A nanobody on a CDI immunity protein, one mutation at a time

The target was a CDI immunity protein domain from Gammaproteobacteria, of the family that protects bacteria from toxins delivered by neighboring cells. The binder was a nanobody. No laboratory measurement entered this work: the structures and the binding effects were all computed predictions. Both chains were numbered sequentially from their first residue.

Target sequence: MEHGFVFDINDNDVLWILKYCLNLMSDTSRFAEKIHQLLDDGETGGQVEWGIHRWNEFASIEYEIDEFDGYRAFMGPEEHGEGHSEYIDVYFDIKTLKDLLCQVCDWYITQYPEQKNDILSIRDKYSF

Starting binder sequence: QVQLVESGGGLVQAGGSLRLSCAASGFTSSNLYEHWYRQAPGKEREWVAAINTVDDETHYADSVKGRFTISRDNAKNTVYLQMNSLKPEDTAVYYCNVRAYYGPFNYERYWGQGTQVTVSS

This is the structural model for those sequences.
């Protein structure tokens, strides 16, 4: 596979930022580890281009954002358009995250059958 | 391979002090923050302090400002957490943490094994 999972995204998809981040997250041979990083450590992503995370107090310093419940997904300036130097983001709960992760996991297993047991173990560990 | 080893934890009376150390190996710390986190029994891991590895700028969680000081010694590749005026609420396993970047679109987080701090009233 040349690239990660691709969600079927409509023009008015309110979760398109999260879906984009999940597509990036799945574009690696280390997807099970990235799921663990996100659900246990509370974050995953790349430098300043994208991320998915829970709140912690350092986030106010790192991203200059207010405290929030649930999760946040974001894209940096390089990803979302010329003339803008701001992050764009979306907020969601763990149920929404797990529902979408389930879809990516189902796809990932078909693409990387050798990692099936690792993916199933992660799904059991985090109940999704 | 990044490895982090914490030390310096122990039992101390409220109002006392401890100094934690985190010895790091296996990476270059350019453009990274080095962090301390802690986890009390039955609670989520929470961020405590950070130091910028380029300019040594420090940041603290509100619950520890004025009591804790993070510092580093580049020659020893070691990060310290000086904890003064300790409270029972500071009781937790303390972890050091770094992000290691693998290109512009991916990073991994590395954690030490942790060191127990117990503050008795």
């Amino acid at each position: 596979m040349e690239h990660g999972f691709v969600f079927d995204i409509n023009d008015n998809d309110v979760l398109w930022i999260l879906k984009y981040c999940l597509n990036l997250m799945s574009d690696t041979s280390r997807f099970a580890e990235k799921i663990h990083q996100l659900l246990d450590d509370g974050e995953t992503g790349g430098q300043v281009e994208w991320g998915i995370h829970r709140w912690n107090e350092f986030a106010s310093i790192e991203y200059e954002i207010d405290e929030f419940d649930g999760y946040r997904a974001f894209m940096g300036p390089e990803e979302h358009g010329e003339g803008h130097s701001e992050y764009i983001d979306v907020y969601f709960d763990i149920k929404t995250l797990k529902d979408l992760l389930c879809q990516v996991c189902d796809w990932y297993i078909t693409q990387y059958p050798e990692q099936k047991n690792d993916i199933l173990s992660i799904r059991d560990k985090y109940s999704f | 391979q990044v490895q982090l080893v914490e030390s310096g934890g122990g039992l101390v009376q409220a109002g006392g002090s401890l100094r934690l150390s985190c010895a790091a190996s296996g990476f270059t710390s350019s453009n990274l923050y080095e962090h301390w986190y802690r986890q009390a029994p039955g609670k989520e891991r929470e961020w405590v302090a950070a130091i910028n590895t380029v300019d040594d700028e420090t940041h603290y969680a509100d619950s520890v400002k004025g009591r804790f000081t993070i510092s580093r010694d580049n020659a020893k590749n070691t990060v310290y957490l000086q904890m003064n005026s300790l409270k029972p609420e500071d009781t937790a396993v303390y972890y050091c943490n770094v992000r290691a970047y693998y290109g512009p679109f991916n990073y991994e987080r590395y954690w030490g094994q942790g060191t127990q701090v117990t503050v008795s009233s």

In the starting model, the binder leaned on the target in two areas. Y33 and H35 in CDR1, A50 in CDR2 and framework W47 packed against target F58, while W47 and H59 also reached target I61. The long CDR3 covered the rest. Its Y107 lay along target E43, T44, G45 and G46, and P104 paired backbone to backbone with target Q47. Charges were plentiful: binder R99 and R109 both faced target E43, binder E108 faced target R30, and framework R45 faced target D40 and D41.

The first variant was Y33K/P104S/R109L. Y33 had packed on target F58, P104 had held its backbone pairing with Q47, and R109 had formed a salt bridge with E43 while also bonding to the backbone of D41. The variant was predicted to be strongly deleterious, and the starting design remained the running best. The model no longer placed the binder dependably, so no new contacts could be read. One likely contributor was leucine at 109, which offers acidic E43 and D41 neither a charge nor a hydrogen bond, but the three mutations were not separated.

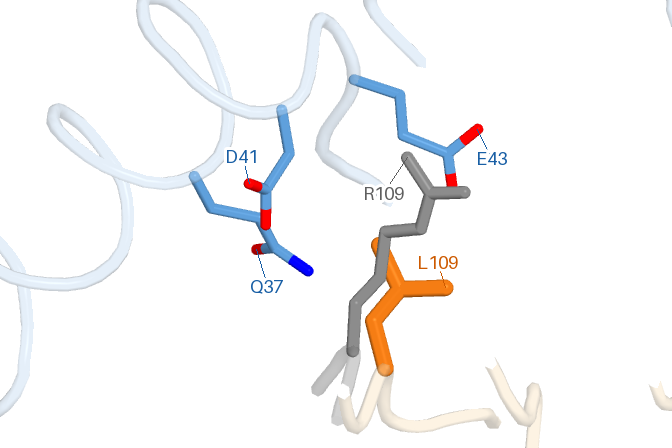
Close-up of R109L laid onto the earlier design's pose, near target Q37, D41 and E43, with the old side chain gray, the new one orange and the target's residues blue. Only one of the repeated predictions is pictured each time, with dashes for its possible hydrogen bonds; some don't hold up in repeat predictions, and the text doesn't count them.

Next came N106D, alone. N106, in CDR3, had hydrogen-bonded to target K34, on a helix. The variant outperformed the starting design in silico and became the running best. D106 formed salt bridges with both R30 and K34. The likely reason was charge: an acid suits two basic neighbors better than a neutral amide does.

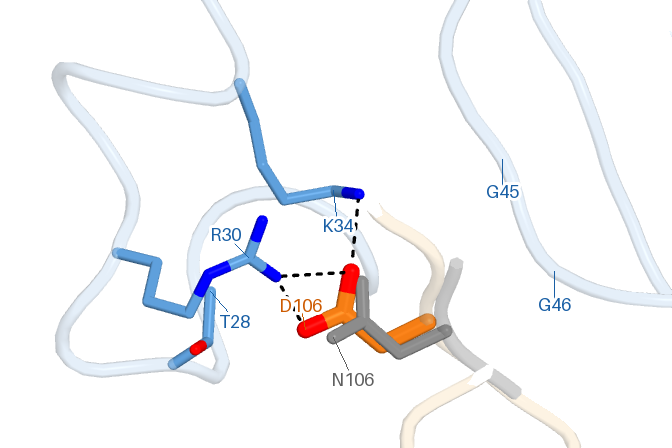
Close-up of N106D, with target T28, R30, K34, G45 and G46.

The following variant, Y107K, changed the CDR3 tyrosine that packed on target E43, T44, G45 and G46. Y107 also hydrogen-bonded to E43, and its backbone bonded to Q37. By the score the variant was far inferior, so the running best stood. Again the pose could not be trusted, and no replacement contacts were available. Lysine could in principle have met E43 with its charge, so the loss probably reflected the missing aromatic ring.

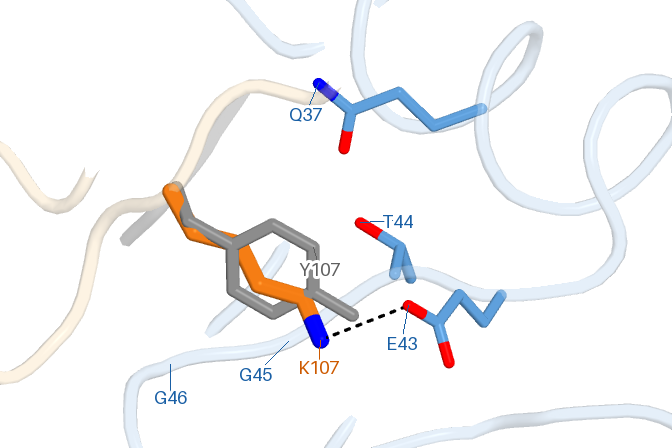
Close-up of Y107K, with target Q37, E43, T44, G45 and G46.

E108Q altered the neighboring residue. E108 had made a salt bridge with target R30 but also sat near E33, a like charge. Predicted binding was essentially unchanged, and the mutation was not carried forward. Q108 turned to hydrogen bonds with E33 and Q37. Plausibly, losing an attraction and losing a repulsion cancelled out.

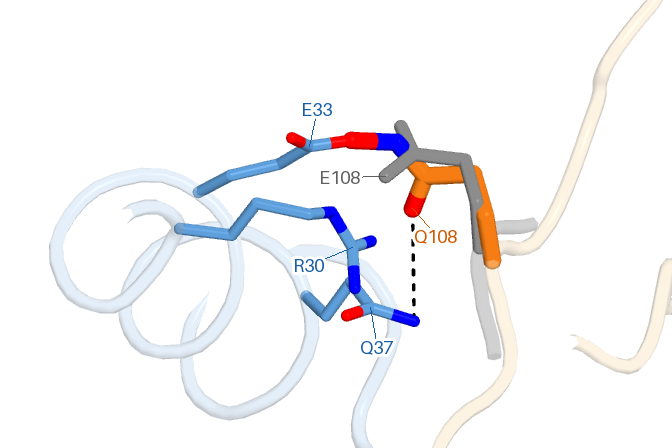
Close-up of E108Q, with target R30, E33 and Q37.

Then three CDR3 mutations came together: R99K/Y107F/R109N. R99 had formed salt bridges with target E43 and E62, Y107 had the packing and hydrogen bonds already described, and R109 had bridged to E43 and touched D41. Predicted binding was improved, and all three were carried into the running best. K99 kept both salt bridges, F107 kept the packing but gave up the side-chain hydrogen bond to E43, and N109 hydrogen-bonded to D41. The set preserved positive charge at 99, an aromatic ring at 107 and polarity at 109, which may be why it was tolerated. Which mutation brought the gain could not be told.

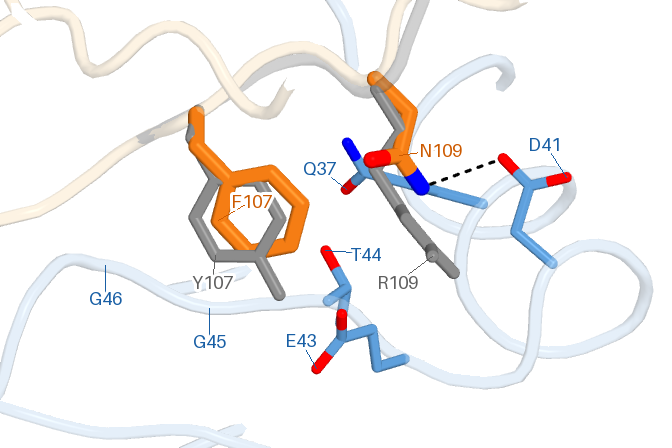
Close-up of Y107F and R109N, with target Q37, D41, E43, T44, G45 and G46.

The next variant was L32R/N52K/P104R. L32 in CDR1 and N52 in CDR2 had no steady contact with the target, while P104 still paired with the backbone of Q47. This variant scored below the running best, which was kept. R32 and K52 found no steady contact either. R104 gained a salt bridge with target E49, but the pairing with Q47 was gone, and Y101 no longer packed on G46 or Q47. The new charge pair probably did not repay those losses, though the mutations were tested only as a group.

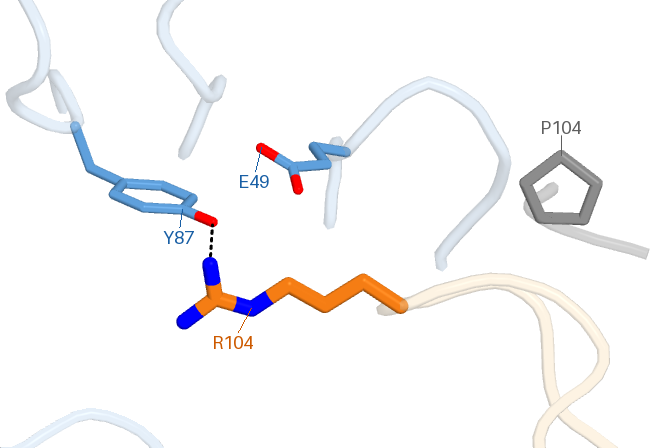
Close-up of P104R, with the old binder laid onto the new pose, near target E49 and Y87.

P104R returned in P104R/D106S/F107Y. Here P104 paired with Q47, D106 bridged to R30 and K34, and F107 packed along Q37 and the E43 to G46 stretch. The variant was predicted to be strongly deleterious, and nothing was carried forward. R104 now bridged to target E79, S106 kept only a hydrogen bond to K34, and Y107 held much of the old packing. The loss of negative charge opposite R30 and K34 was a plausible cause, but the blame could not be assigned.

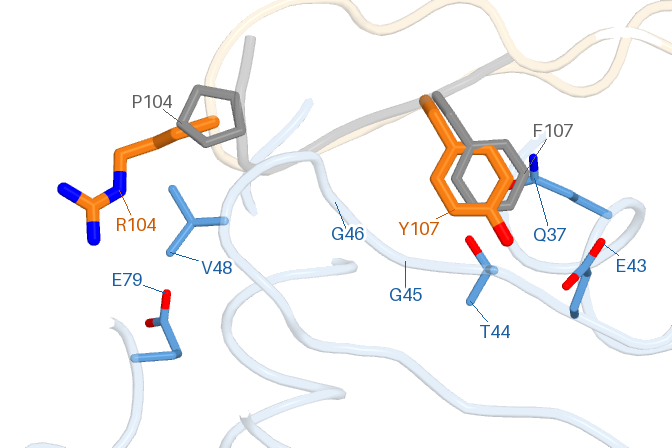
Close-up of F107Y and P104R, with target Q37, E43, T44, G45, G46, V48 and E79.

D55N/P104R/N109Y followed. D55 in CDR2 touched nothing steadily, P104 paired with Q47, and N109 hydrogen-bonded to D41. It underperformed the running best in silico and was set aside. R104 again bridged to E79 without the backbone pairing, while Y109 packed on Q37, D41 and E43 and hydrogen-bonded to E43. These contacts looked richer than before, so they did not explain the drop.

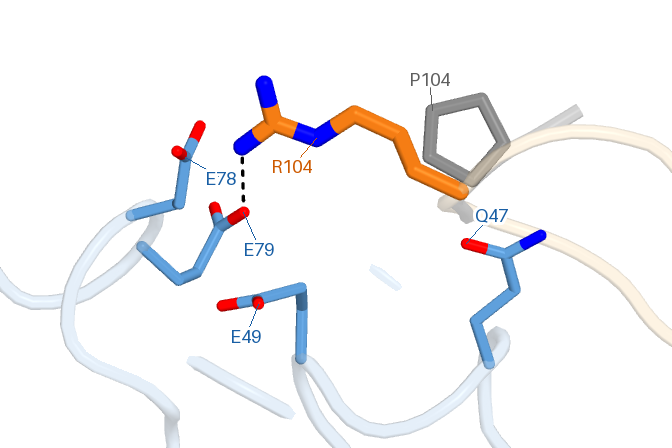
Close-up of P104R, with target Q47, E49, E78 and E79.

S29T was a small change in CDR1, where S29 had no steady contact with the target. It was predicted to be neutral, and the running best did not change. T29 made no steady contact either, which fits a residue lying away from the interface.

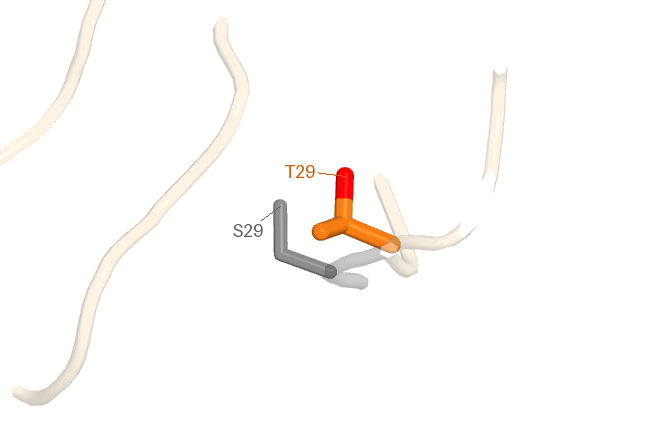
Close-up of S29T, with no target residue close enough to be drawn.

Y102L changed a CDR3 tyrosine that also lacked any steady target contact. This variant was superior by the score and became the running best. L102 packed on target R30, while the salt bridge from E108 to R30 disappeared. A smaller, nonpolar side chain may simply have settled better here, but the contacts showed a trade rather than a clear gain.

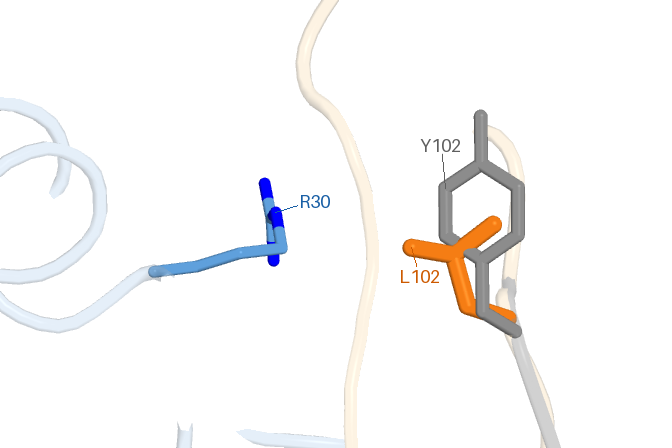
Close-up of Y102L, with target R30.

N109H revisited the residue that hydrogen-bonded to target D41. Predicted binding was reduced, and N109 stayed. H109 packed on D41 and E43 and hydrogen-bonded to E43, and E108 recovered its salt bridge with R30, yet P104 lost its packing on E49. The gains and losses gave no clear reason for the result.

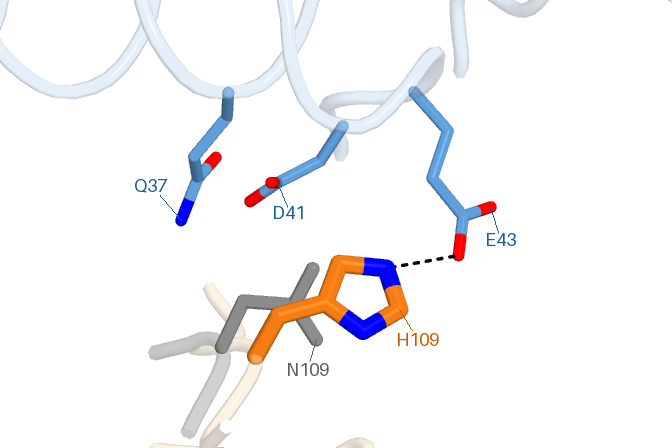
Close-up of N109H, with target Q37, D41 and E43.

D106L replaced the acid that bridged to target R30 and K34. The variant scored far below the running best, which was retained. L106 packed on T28 and W50 instead, and P104 lost its pairing with Q47. Leucine carries no charge to answer two basic residues, and that was the likeliest reason.

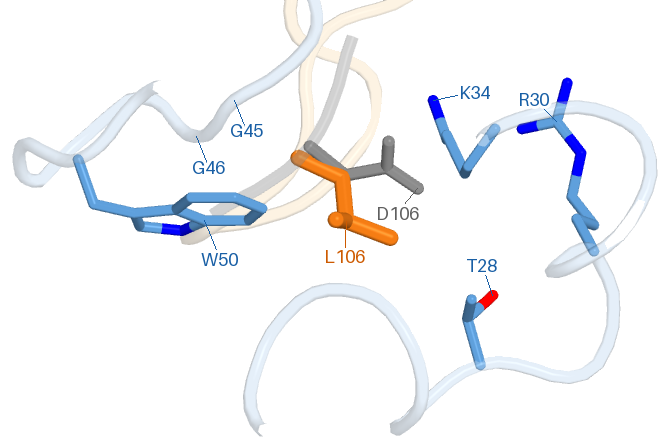
Close-up of D106L, with target T28, R30, K34, G45, G46 and W50.

Y33W/F105L/F107Y touched both areas. Y33 packed on target F58, F105 packed on E49, W50 and E79 with a backbone hydrogen bond to W50, and F107 packed along Q37 and E43 to G46. The group was predicted to be beneficial, and all three mutations entered the running best. W33 still packed on F58, L105 kept E49 and the backbone bond, and Y107 hydrogen-bonded to the backbone of E43. Tryptophan's larger aromatic surface against F58 may have helped, but no single mutation could be credited.

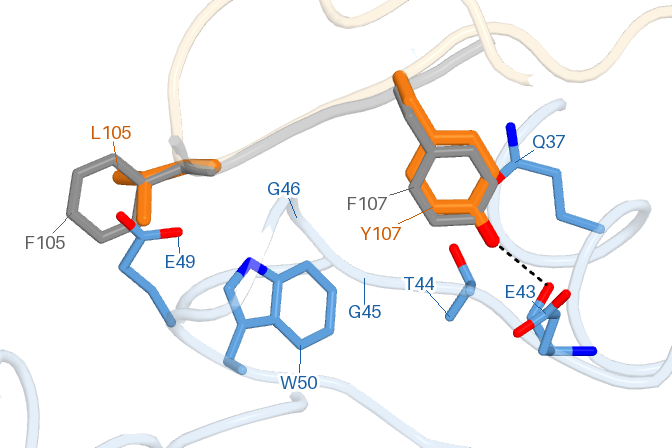
Close-up of F107Y and F105L, with target Q37, E43, T44, G45, G46, E49 and W50.

Y101M altered a CDR3 tyrosine packed on target G46 and Q47. By the score it was far inferior, and Y101 was kept. M101 still packed on Q47 but not on G46, and the P104 pairing with Q47 vanished as well. Methionine lacks the flat aromatic ring, which probably mattered beside this glycine.

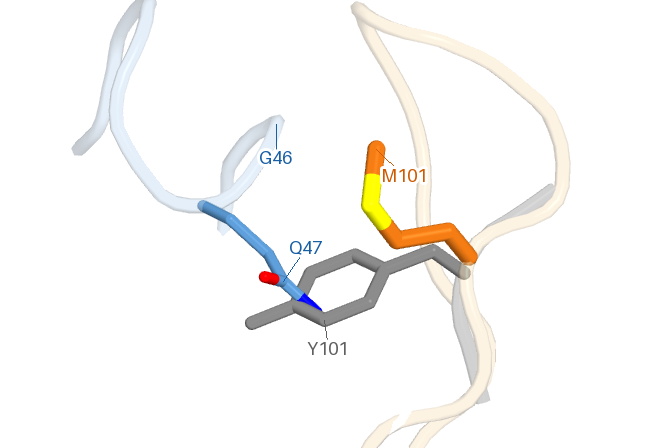
Close-up of Y101M, with target G46 and Q47.

E108G came back to a residue that, by this stage, only grazed target R30 and Q37. Predicted binding was sharply reduced, and E108 remained. G108 grazed the same two residues, but Y101 lost G46 and P104 lost its pairing with Q47. Having no side chain at 108 may have left the loop less well supported, since the direct contacts hardly changed.

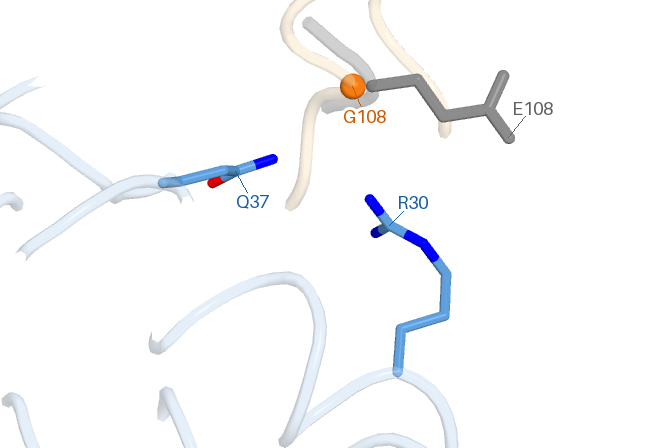
Close-up of E108G, with target R30 and Q37.

P104H tested the proline on its own, with its backbone pairing to Q47 in place. The variant scored far below the running best, and P104 was kept. H104 packed on V48 and E79 and hydrogen-bonded to E79, but its pairing with Q47 was lost, and L105 gave up both E49 and its backbone bond to W50. The new contacts evidently did not make up for the displaced ones, at least in the model.

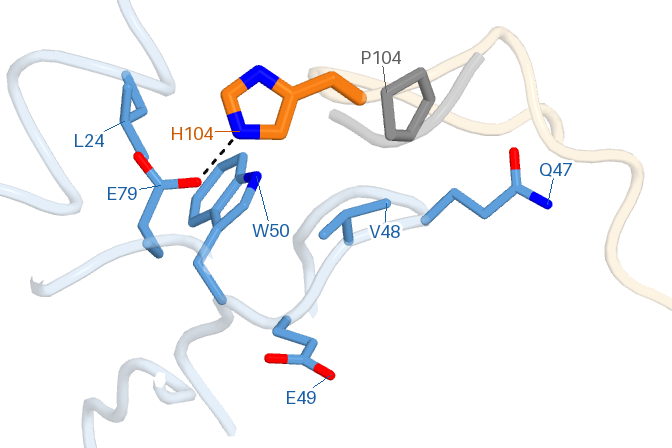
Close-up of P104H, with target L24, Q47, V48, E49, W50 and E79.

The overall best was therefore the design that had gained Y33W/F105L/F107Y. Relative to the start it carried Y33W, R99K, Y102L, F105L, N106D and R109N, with tyrosine restored at 107. It was predicted to bind far better than the starting design, with a confidently modelled interface.

Final binder sequence: QVQLVESGGGLVQAGGSLRLSCAASGFTSSNLWEHWYRQAPGKEREWVAAINTVDDETHYADSVKGRFTISRDNAKNTVYLQMNSLKPEDTAVYYCNVKAYLGPLDYENYWGQGTQVTVSS

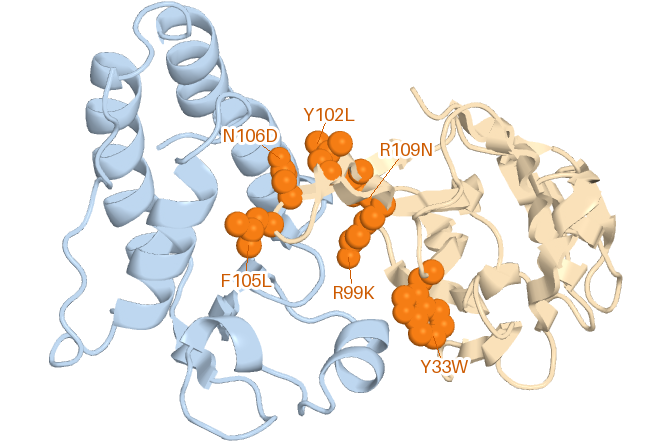
The whole final complex, with the target pale blue, the binder pale orange and the side chains that differ from the start shown as orange spheres.

What did this target want from a binder, as far as the predictions go? They favored an acid at 106, facing target R30 and K34: aspartate beat asparagine, and leucine was much worse. They favored an aromatic residue at 107 along E43 to G46, since lysine failed there, while tyrosine and phenylalanine were never compared alone. Tyrosine at 101 was better than methionine beside G46 and Q47, and leucine at 102 was better than tyrosine near R30. Proline at 104 was best left alone: histidine by itself was costly, and every group containing serine or arginine there also lost, even when arginine found an acidic partner. At 109, asparagine near D41 outscored histidine, and its advantage over arginine was seen only within a group. At 108, glutamine matched glutamate in an earlier background, but glycine was to be avoided. An aromatic residue at 33 against F58, lysine at 99 against E43 and leucine at 105 near E49 all belonged to the best design, though their separate contributions remain unknown. The broader lesson was that a new contact did not guarantee a better prediction, particularly when it cost CDR3 its backbone pairing with Q47.